# Side-chain recognition between a minibinder and ribonuclease VapC

The target is VapC, a bacterial ribonuclease. Its binding site combines helical surface, an exposed strand edge and the adjoining loops, and its partner here is a helical minibinder of 90 residues.

Target sequence: MARAVSSPLSRQALFVDTAGWMAMADAADPAHQASRRERDLCLEGGGNLVSTDYVIDETLTLIRVRLGLRAAAEWWAQIDASFRIRWERIDASRAEKARTRFFEWTDKDFSFTDCTSFVVMQELGLAKALTTDRHFSQAGFETVPRVPDRRRQYSLGE

Starting binder: EKWKKAVEKAKKVEDEEDFFSLLDALEKLDEKELKKLANNREFRELFRKYIDKFEIDQAEVFEESKKKGTFITWFEFLKLMRKWYRKRRR

This is the structural model for those sequences.
């Protein structure tokens, strides 16, 4: 198994999944401000955002469904124009590795897109993801933003 | 047009000296030409490859910005790159 690549870029980079993109795009998302703050911290530190073609395609579709065609077009124009976003391609090798993991995880509810993201993060040595989805922490990655423990709220406010 | 010549020059970069010659050429473009170059997909792919290949310290380039915490477009990045390069040459 190839060792993880460690570089100055990998220490500063922040992987962004679909939930993270949606949180930043949708002002009504409870994590909107916190997610944008985490993005800004990464960028101010000289880092770049990393995502995959699978995540970006999924996000584009979701923005159209939830926020409309105009919002999707504006989001795409911003993403396409930005230097600060590195698009990682899910090629045949990465897709094969993702399929293997997808079928081996019988006790996890990871999507195929999640598995492709995990493959990319491992290959690039990325430890942190911007997401509100539990799947990334369940896979062993650090996630931001950090949200208050909802169990206490759930126990008290049921 | 000058931006198209810069694209052709980018295709011929083989070593660091070629890359710095490309940066010299970028300094001669006005904003209209630079924006056209920044919107060219082939140039974007080549330039990002060279940033990686020649290990350009992107944190130093971003420090040339007076504003932080938002996306930087390719056009804005190329302007920062020119400013960074001018300081490096001294």
């Amino acid at each position: 198994m190839a060792r993880a690549v460690s570089s100055p870029l990998s220490r500063q980079a922040l992987f962004v999944d679909t939930a993270g993109w949606m949180a930043m795009a949708d002002a009504a998302d409870p994590a909107h401000q916190a997610s944008r703050r985490e993005r800004d911290l990464c960028l101010e530190g000289g880092g770049n955002l990393v995502s995959t073609d699978y995540v970006i395609d999924e996000t584009l579709t979701l923005i159209r469904v939830r926020l409309g065609l105009r919002a999707a077009a504006e989001w795409w124009a911003q993403i396409d124009a930005s230097f600060r976003i590195r698009w990682e391609r899910i090629d045949a090798s990465r897709a094969e590795k993702a399929r293997t993991r997808f079928f081996e995880w019988t006790d996890k509810d990871f999507s195929f897109t999640d598995c492709t993201s995990f493959v990319v993060m491992q290959e690039l040595g990325l430890a942190k993801a911007l997401t509100t989805d539990r799947h990334f922490s369940q896979a062993g990655f650090e996630t931001v933003p950090r949200v208050p423990d909802r169990r206490r709220q759930y126990s008290l406010g049921e | 047009e000058k931006w198209k010549k810069a694209v052709e020059k980018a295709k011929k970069v083989e070593d660091e000296e070629d890359f710095f010659s490309l940066l010299d050429a970028l300094e001669k473009l006005d904003e209209k030409e630079l924006k056209k170059l920044a919107n060219n997909r082939e140039f974007r792919e080549l330039f990002r490859k060279y940033i990686d290949k020649f290990e350009i310290d992107q944190a130093e380039v971003f420090e040339e910005s007076k504003k932080k915490g938002t996306f930087i477009t390719w056009f804005e990045f190329l302007k920062l790159m020119r400013k960074w390069y001018r300081k490096r040459r001294r």

The site centres on the target stretch from Asp80 to Arg86, which offers charged side chains, accessible backbone and the aromatic ring of Phe83. All structures and outcomes below are computed predictions, not measurements. Each variant changes the binder and is compared with the baseline, the best design so far; its changes carry forward only if it ranks better.

## 1. Positions 62 and 68

Changing phenylalanine 62 to leucine and lysine 68 to histidine leaves the ranking about the same. Phe62 rests against target Gly46, Phe83 and Arg84, whereas leucine only grazes Gly46 and Arg84. His68 gives up a faint contact with target Glu44. An aromatic ring at 62 appears dispensable.

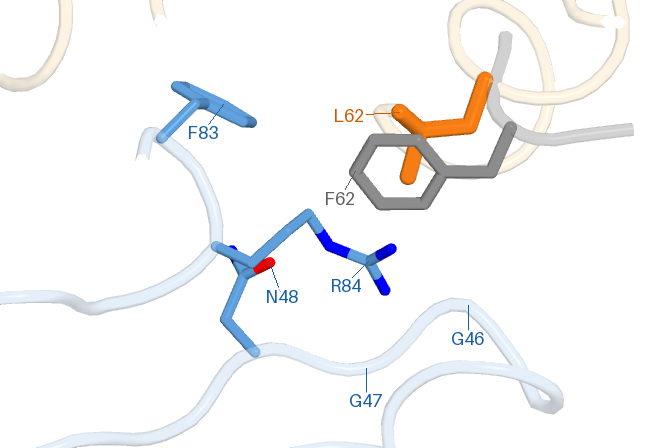
Phenylalanine 62 to leucine near target Gly46, Phe83 and Arg84, with the old side chain gray, the new one orange and target residues blue. Dashes in these pictures mark polar contacts in a single prediction; only those that persist from model to model count as bonds in the text.

## 2. Positions 62, 72 and 77

Phenylalanine 62 to methionine, isoleucine 72 to arginine and phenylalanine 77 to leucine together rank worse. The original residues cover target Phe83 and Arg84, but the variant cannot be placed reliably. Repulsion between Arg72 and target Arg84 is one possible cause.

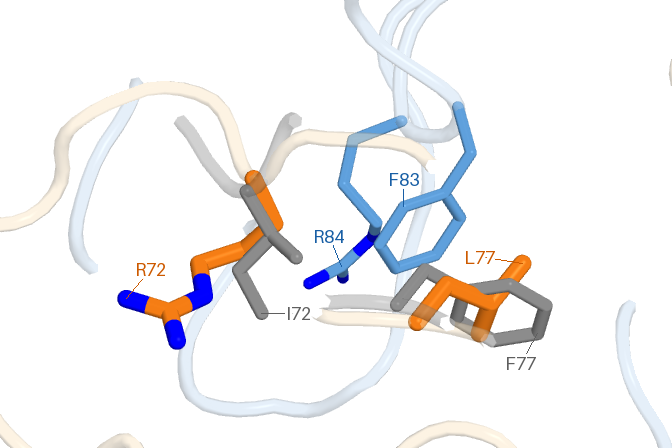
Isoleucine 72 to arginine and phenylalanine 77 to leucine, beside target Phe83 and Arg84.

## 3. Positions 48 and 73

With arginine 48 to glutamine and threonine 73 to methionine, the design ranks far worse. Arg48 hydrogen-bonds to the backbone of target Phe83 and lies against Phe83 and Arg86, while Thr73 only brushes the site. The new arrangement is uncertain, but glutamine may be too short to replace arginine.

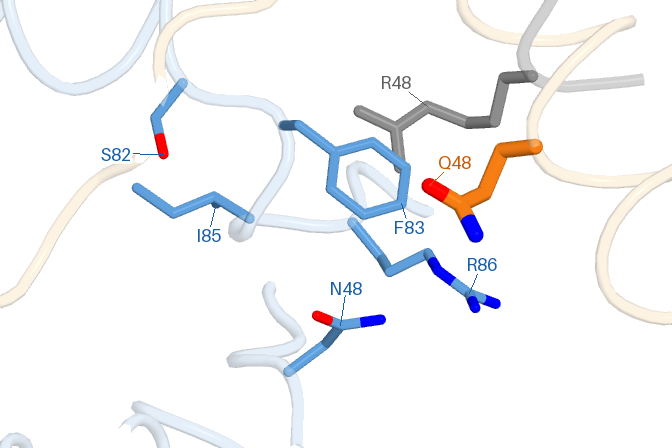
Arginine 48 to glutamine, with target Phe83, Ile85 and Arg86.

## 4. Positions 58, 62 and 74

Combining glutamine 58 to tyrosine, phenylalanine 62 to aspartate and tryptophan 74 to valine ranks far worse. All three original side chains touch target Phe83, and no dependable model of the variant complex emerges. Replacing large rings with a charge and a small side chain plausibly dismantles the nonpolar enclosure around that residue.

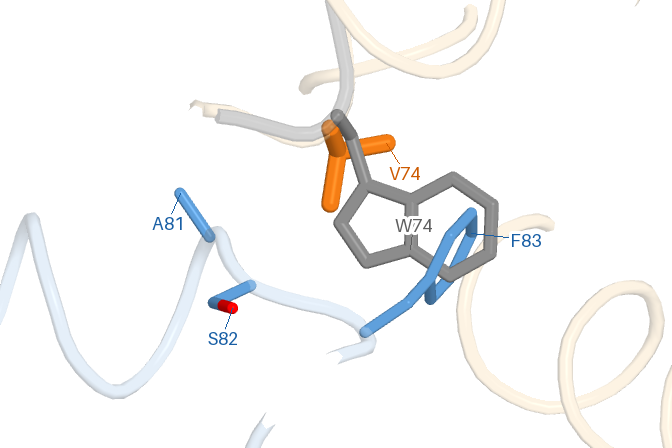
Tryptophan 74 to valine, beside target Ala81, Ser82 and Phe83.

## 5. Positions 28, 59 and 61

Lysine 28 to proline, alanine 59 to serine and valine 61 to isoleucine leave the ranking essentially level. None of these positions engages the target firmly, before or after. Elsewhere, binder Gln58 loses its hydrogen bond to target Asn48, perhaps offset by new contacts with target Trp87 and Glu44.

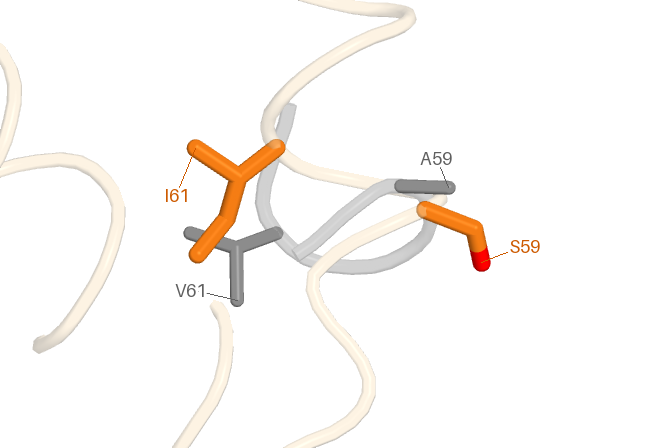
Alanine 59 to serine and valine 61 to isoleucine, with the old binder overlaid on the new pose and no target residue near enough to draw.

## 6. Positions 58 and 71

Changing glutamine 58 to threonine and phenylalanine 71 to asparagine ranks better, and both changes enter the baseline. Thr58 forgoes the hydrogen bond to target Asn48 and only skims Phe83. Asn71 trades packing against target Leu49, Gln78 and Ile85 for a hydrogen bond to Ser82. Nearby, binder Thr73 settles against target Ala81, and binder Trp74 bonds to the backbone of target Ser82. Shedding bulk may let the binder loop sit more closely.

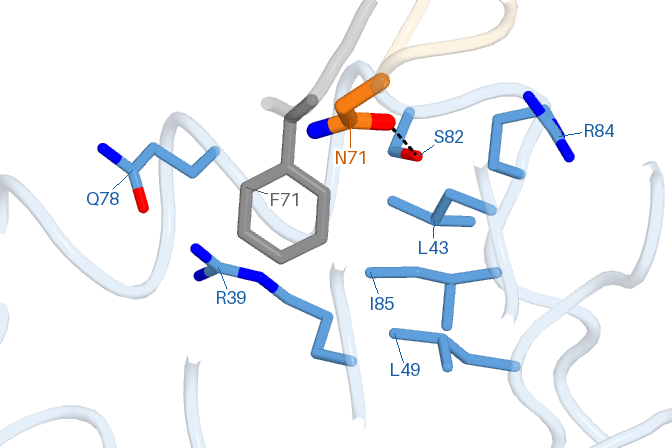
Phenylalanine 71 to asparagine, among target Leu49, Gln78, Ser82 and Ile85.

## 7. Positions 68 and 71

Lysine 68 to glutamate, paired with asparagine 71 to phenylalanine, ranks far worse. The restored ring packs broadly, reaching target Arg39 and Leu43 as well, but binder Thr73 loses its packing against target Ala81. Glu68 also brings a negative charge close to target Glu44. Repulsion, poorer seating of the loop or both may outweigh the added contact.

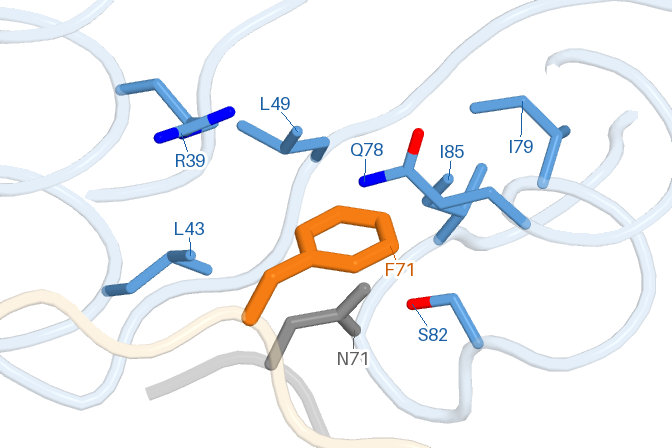
Asparagine 71 to phenylalanine, among target Arg39, Leu43, Leu49 and Ile85.

## 8. Positions 55, 69 and 74

The variant carrying glutamate 55 to tryptophan, glycine 69 to leucine and tryptophan 74 to glutamine ranks far worse. In the baseline, Glu55 forms a salt bridge with target Arg3, and Trp74 engages target Ala81, Ser82 and Phe83. The variant's placement is unresolved. As in variant 4, losing the indole ring is a likely contributor, though other changes accompany it.

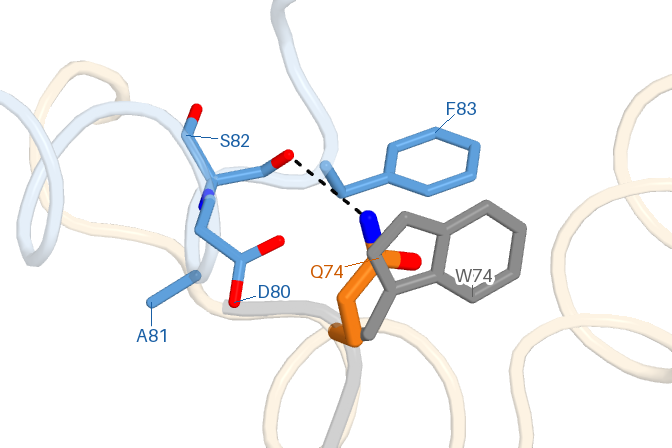
Tryptophan 74 to glutamine, beside target Asp80 through Phe83.

## 9. Positions 25 and 58

Alanine 25 to phenylalanine and threonine 58 to glutamine make no appreciable difference to the ranking. Position 25 stays off the interface. Gln58 recovers its contacts with target Asn48 and Phe83, while the contacts that binder Thr73 and Trp74 gained in variant 6 disappear. This suggests that the earlier improvement owes more to position 71, and that those neighbouring contacts do not fully explain it.

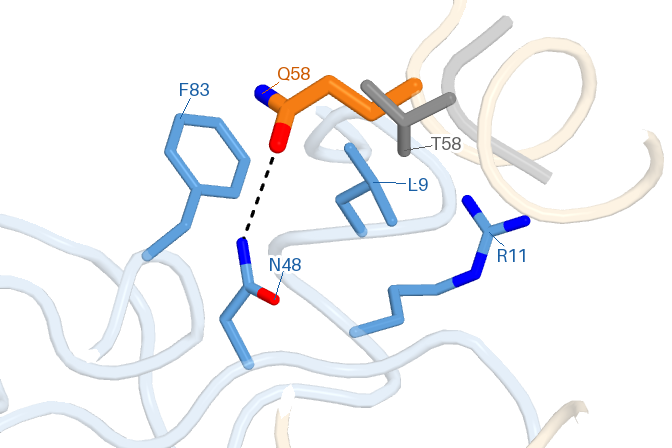
Threonine 58 to glutamine, near target Asn48 and Phe83.

## 10. Positions 51, 55 and 60

After isoleucine 51 to valine, glutamate 55 to phenylalanine and glutamate 60 to aspartate, the design ranks worse. The shorter Val51 no longer reaches target Phe83, and Phe55 exchanges the salt bridge to target Arg3 for packing along Ala4 to Ser6. Either could be costly; position 60 makes no lasting contact.

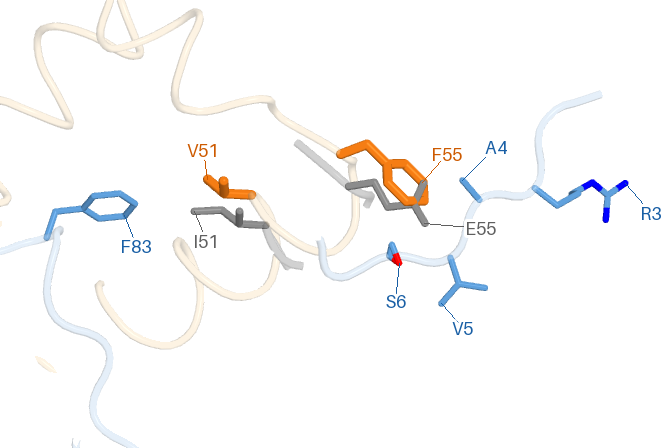
Glutamate 55 to phenylalanine and isoleucine 51 to valine, with target Arg3 through Ser6 and Phe83.

## 11. Positions 52, 54 and 60

Aspartate 52 to phenylalanine, phenylalanine 54 to valine and glutamate 60 to alanine rank far worse. Only Asp52 contacts the target steadily, through a salt bridge to Arg86 that phenylalanine cannot form. That loss is the simplest explanation, although Val54 might also disturb the binder's own packing.

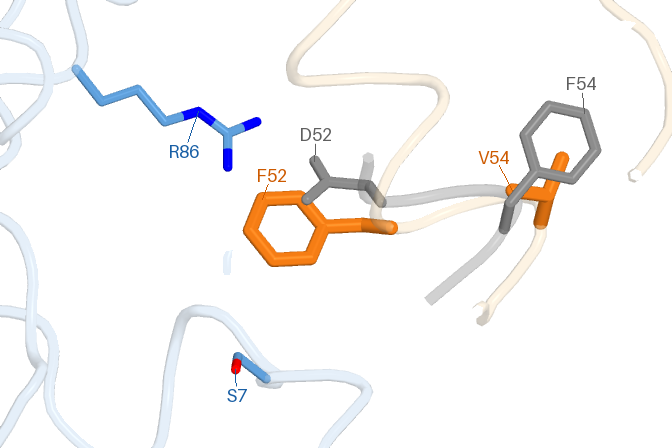
Aspartate 52 to phenylalanine and phenylalanine 54 to valine, with target Ser7 and Arg86.

## 12. Positions 44, 55 and 72

Changing arginine 44 to asparagine, glutamate 55 to aspartate and isoleucine 72 to tryptophan gives a far worse ranking. Asn44 loses the hydrogen bond to the backbone of target Asp80, and Asp55 loses the bridge to target Arg3, so reach seems to matter. Trp72 retains the backbone pairing with target Phe83.

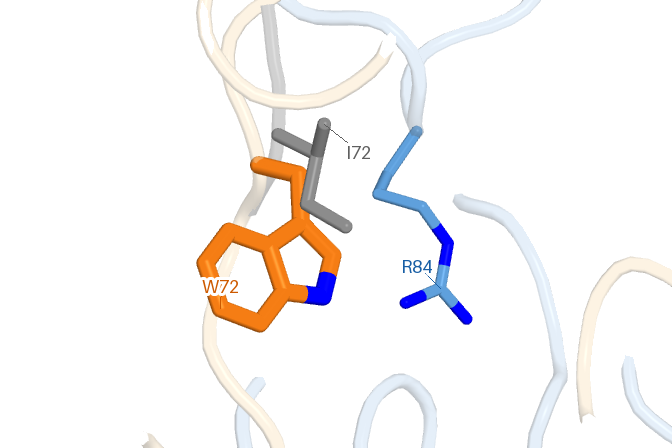
Isoleucine 72 to tryptophan, beside target Arg84.

## 13. Positions 48 and 68

Arginine 48 to methionine with lysine 68 to leucine ranks worse. Methionine still lies against target Phe83 but cannot reproduce arginine's hydrogen bonds to the target backbone at Phe83 and Ile85. Leu68 finds no stable partner. The binder shifts and its Asp52 parts from target Arg86, so removing the like charge beside Arg86 brings no evident net benefit.

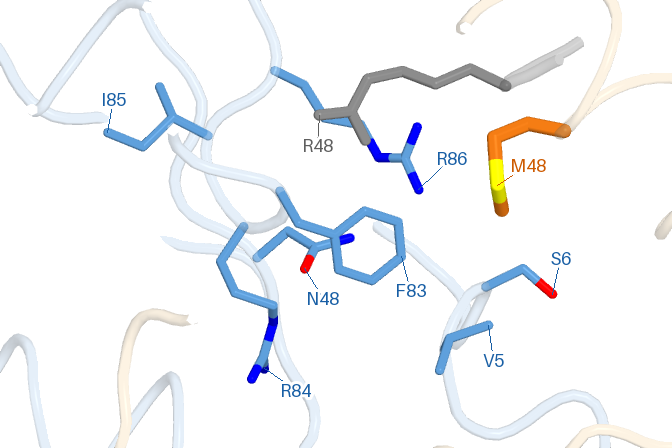
Arginine 48 to methionine, near target Phe83, Ile85 and Arg86.

## 14. Positions 44 and 77

With arginine 44 to alanine and phenylalanine 77 to tyrosine, the ranking is far worse. Tyr77 still meets target Phe83, but Ala44 cannot bond to target Asp80. The binder moves, loosening the contacts of its Arg48, Ile51 and Asp52. Read alongside variant 12, this suggests that Arg44 anchors its helix, although the added tyrosine hydroxyl may also contribute.

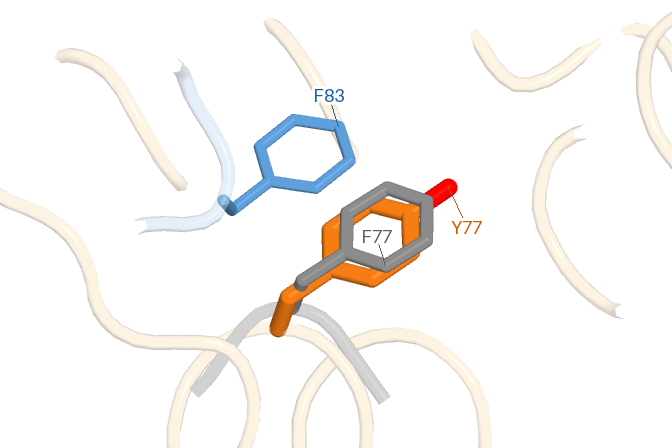
Phenylalanine 77 to tyrosine, beside target Phe83.

## 15. Positions 62, 72 and 89

Phenylalanine 62 to isoleucine, isoleucine 72 to leucine and arginine 89 to lysine rank better and join the baseline. Leu72 keeps the backbone pairing with target Phe83 and adds packing against Arg84, which Ile62 touches only lightly. Lys89 is off the interface. As the binder shifts, its Asn71 and Trp74 release their hydrogen bonds to target Ser82. Instead, binder Thr70 bonds to target Gln78 and Ser82, and the backbone of binder Lys68 bonds to target Arg84. The gain may come from this reseated loop, but no single change can be credited.

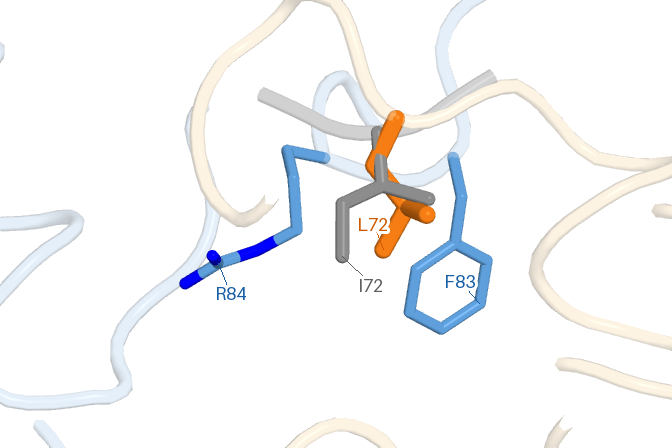
Isoleucine 72 to leucine, beside target Phe83 and Arg84.

## What the target wants from a binder

Variant 15 is the best design overall, ranking far better than the start with a confidently predicted interface. It carries forward Thr58, Ile62, Asn71, Leu72 and Lys89.

Final binder: EKWKKAVEKAKKVEDEEDFFSLLDALEKLDEKELKKLANNREFRELFRKYIDKFEIDTAEVIEESKKKGTNLTWFEFLKLMRKWYRKRKR

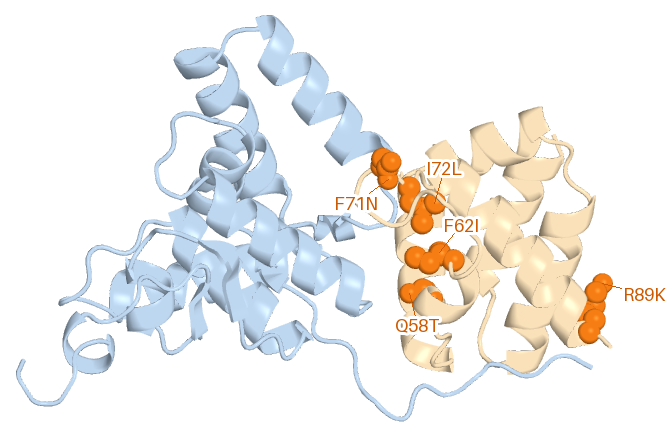
The final complex, with the target pale blue, the binder pale orange and side chains that differ from the start as orange spheres.

The predictions favor a largely nonpolar enclosure for target Phe83, built from binder Ile51, Trp74 and Phe77 with help from Arg48 and Thr58. Along one binder helix, they favor long hydrogen-bond donors, Arg44 and Arg48, directed at the target backbone. Complementary charges surround these: binder Arg41, Glu45 and Asp52 pair with target Asp80, Arg89 and Arg86, respectively.

In and beside the binder loop, the favored arrangement pairs the backbones of residues 72 and 74 with target Phe83 and Ala81, with an aliphatic side chain at 72 and, apparently, a small polar one at 71. Binder positions 58 and 62 tolerate some variation.

Because every variant combines changes, individual roles remain inferences. Within that limit, the predictions argue against replacing binder Arg44, Arg48, Asp52 or Trp74, and against placing a negative charge beside target Glu44.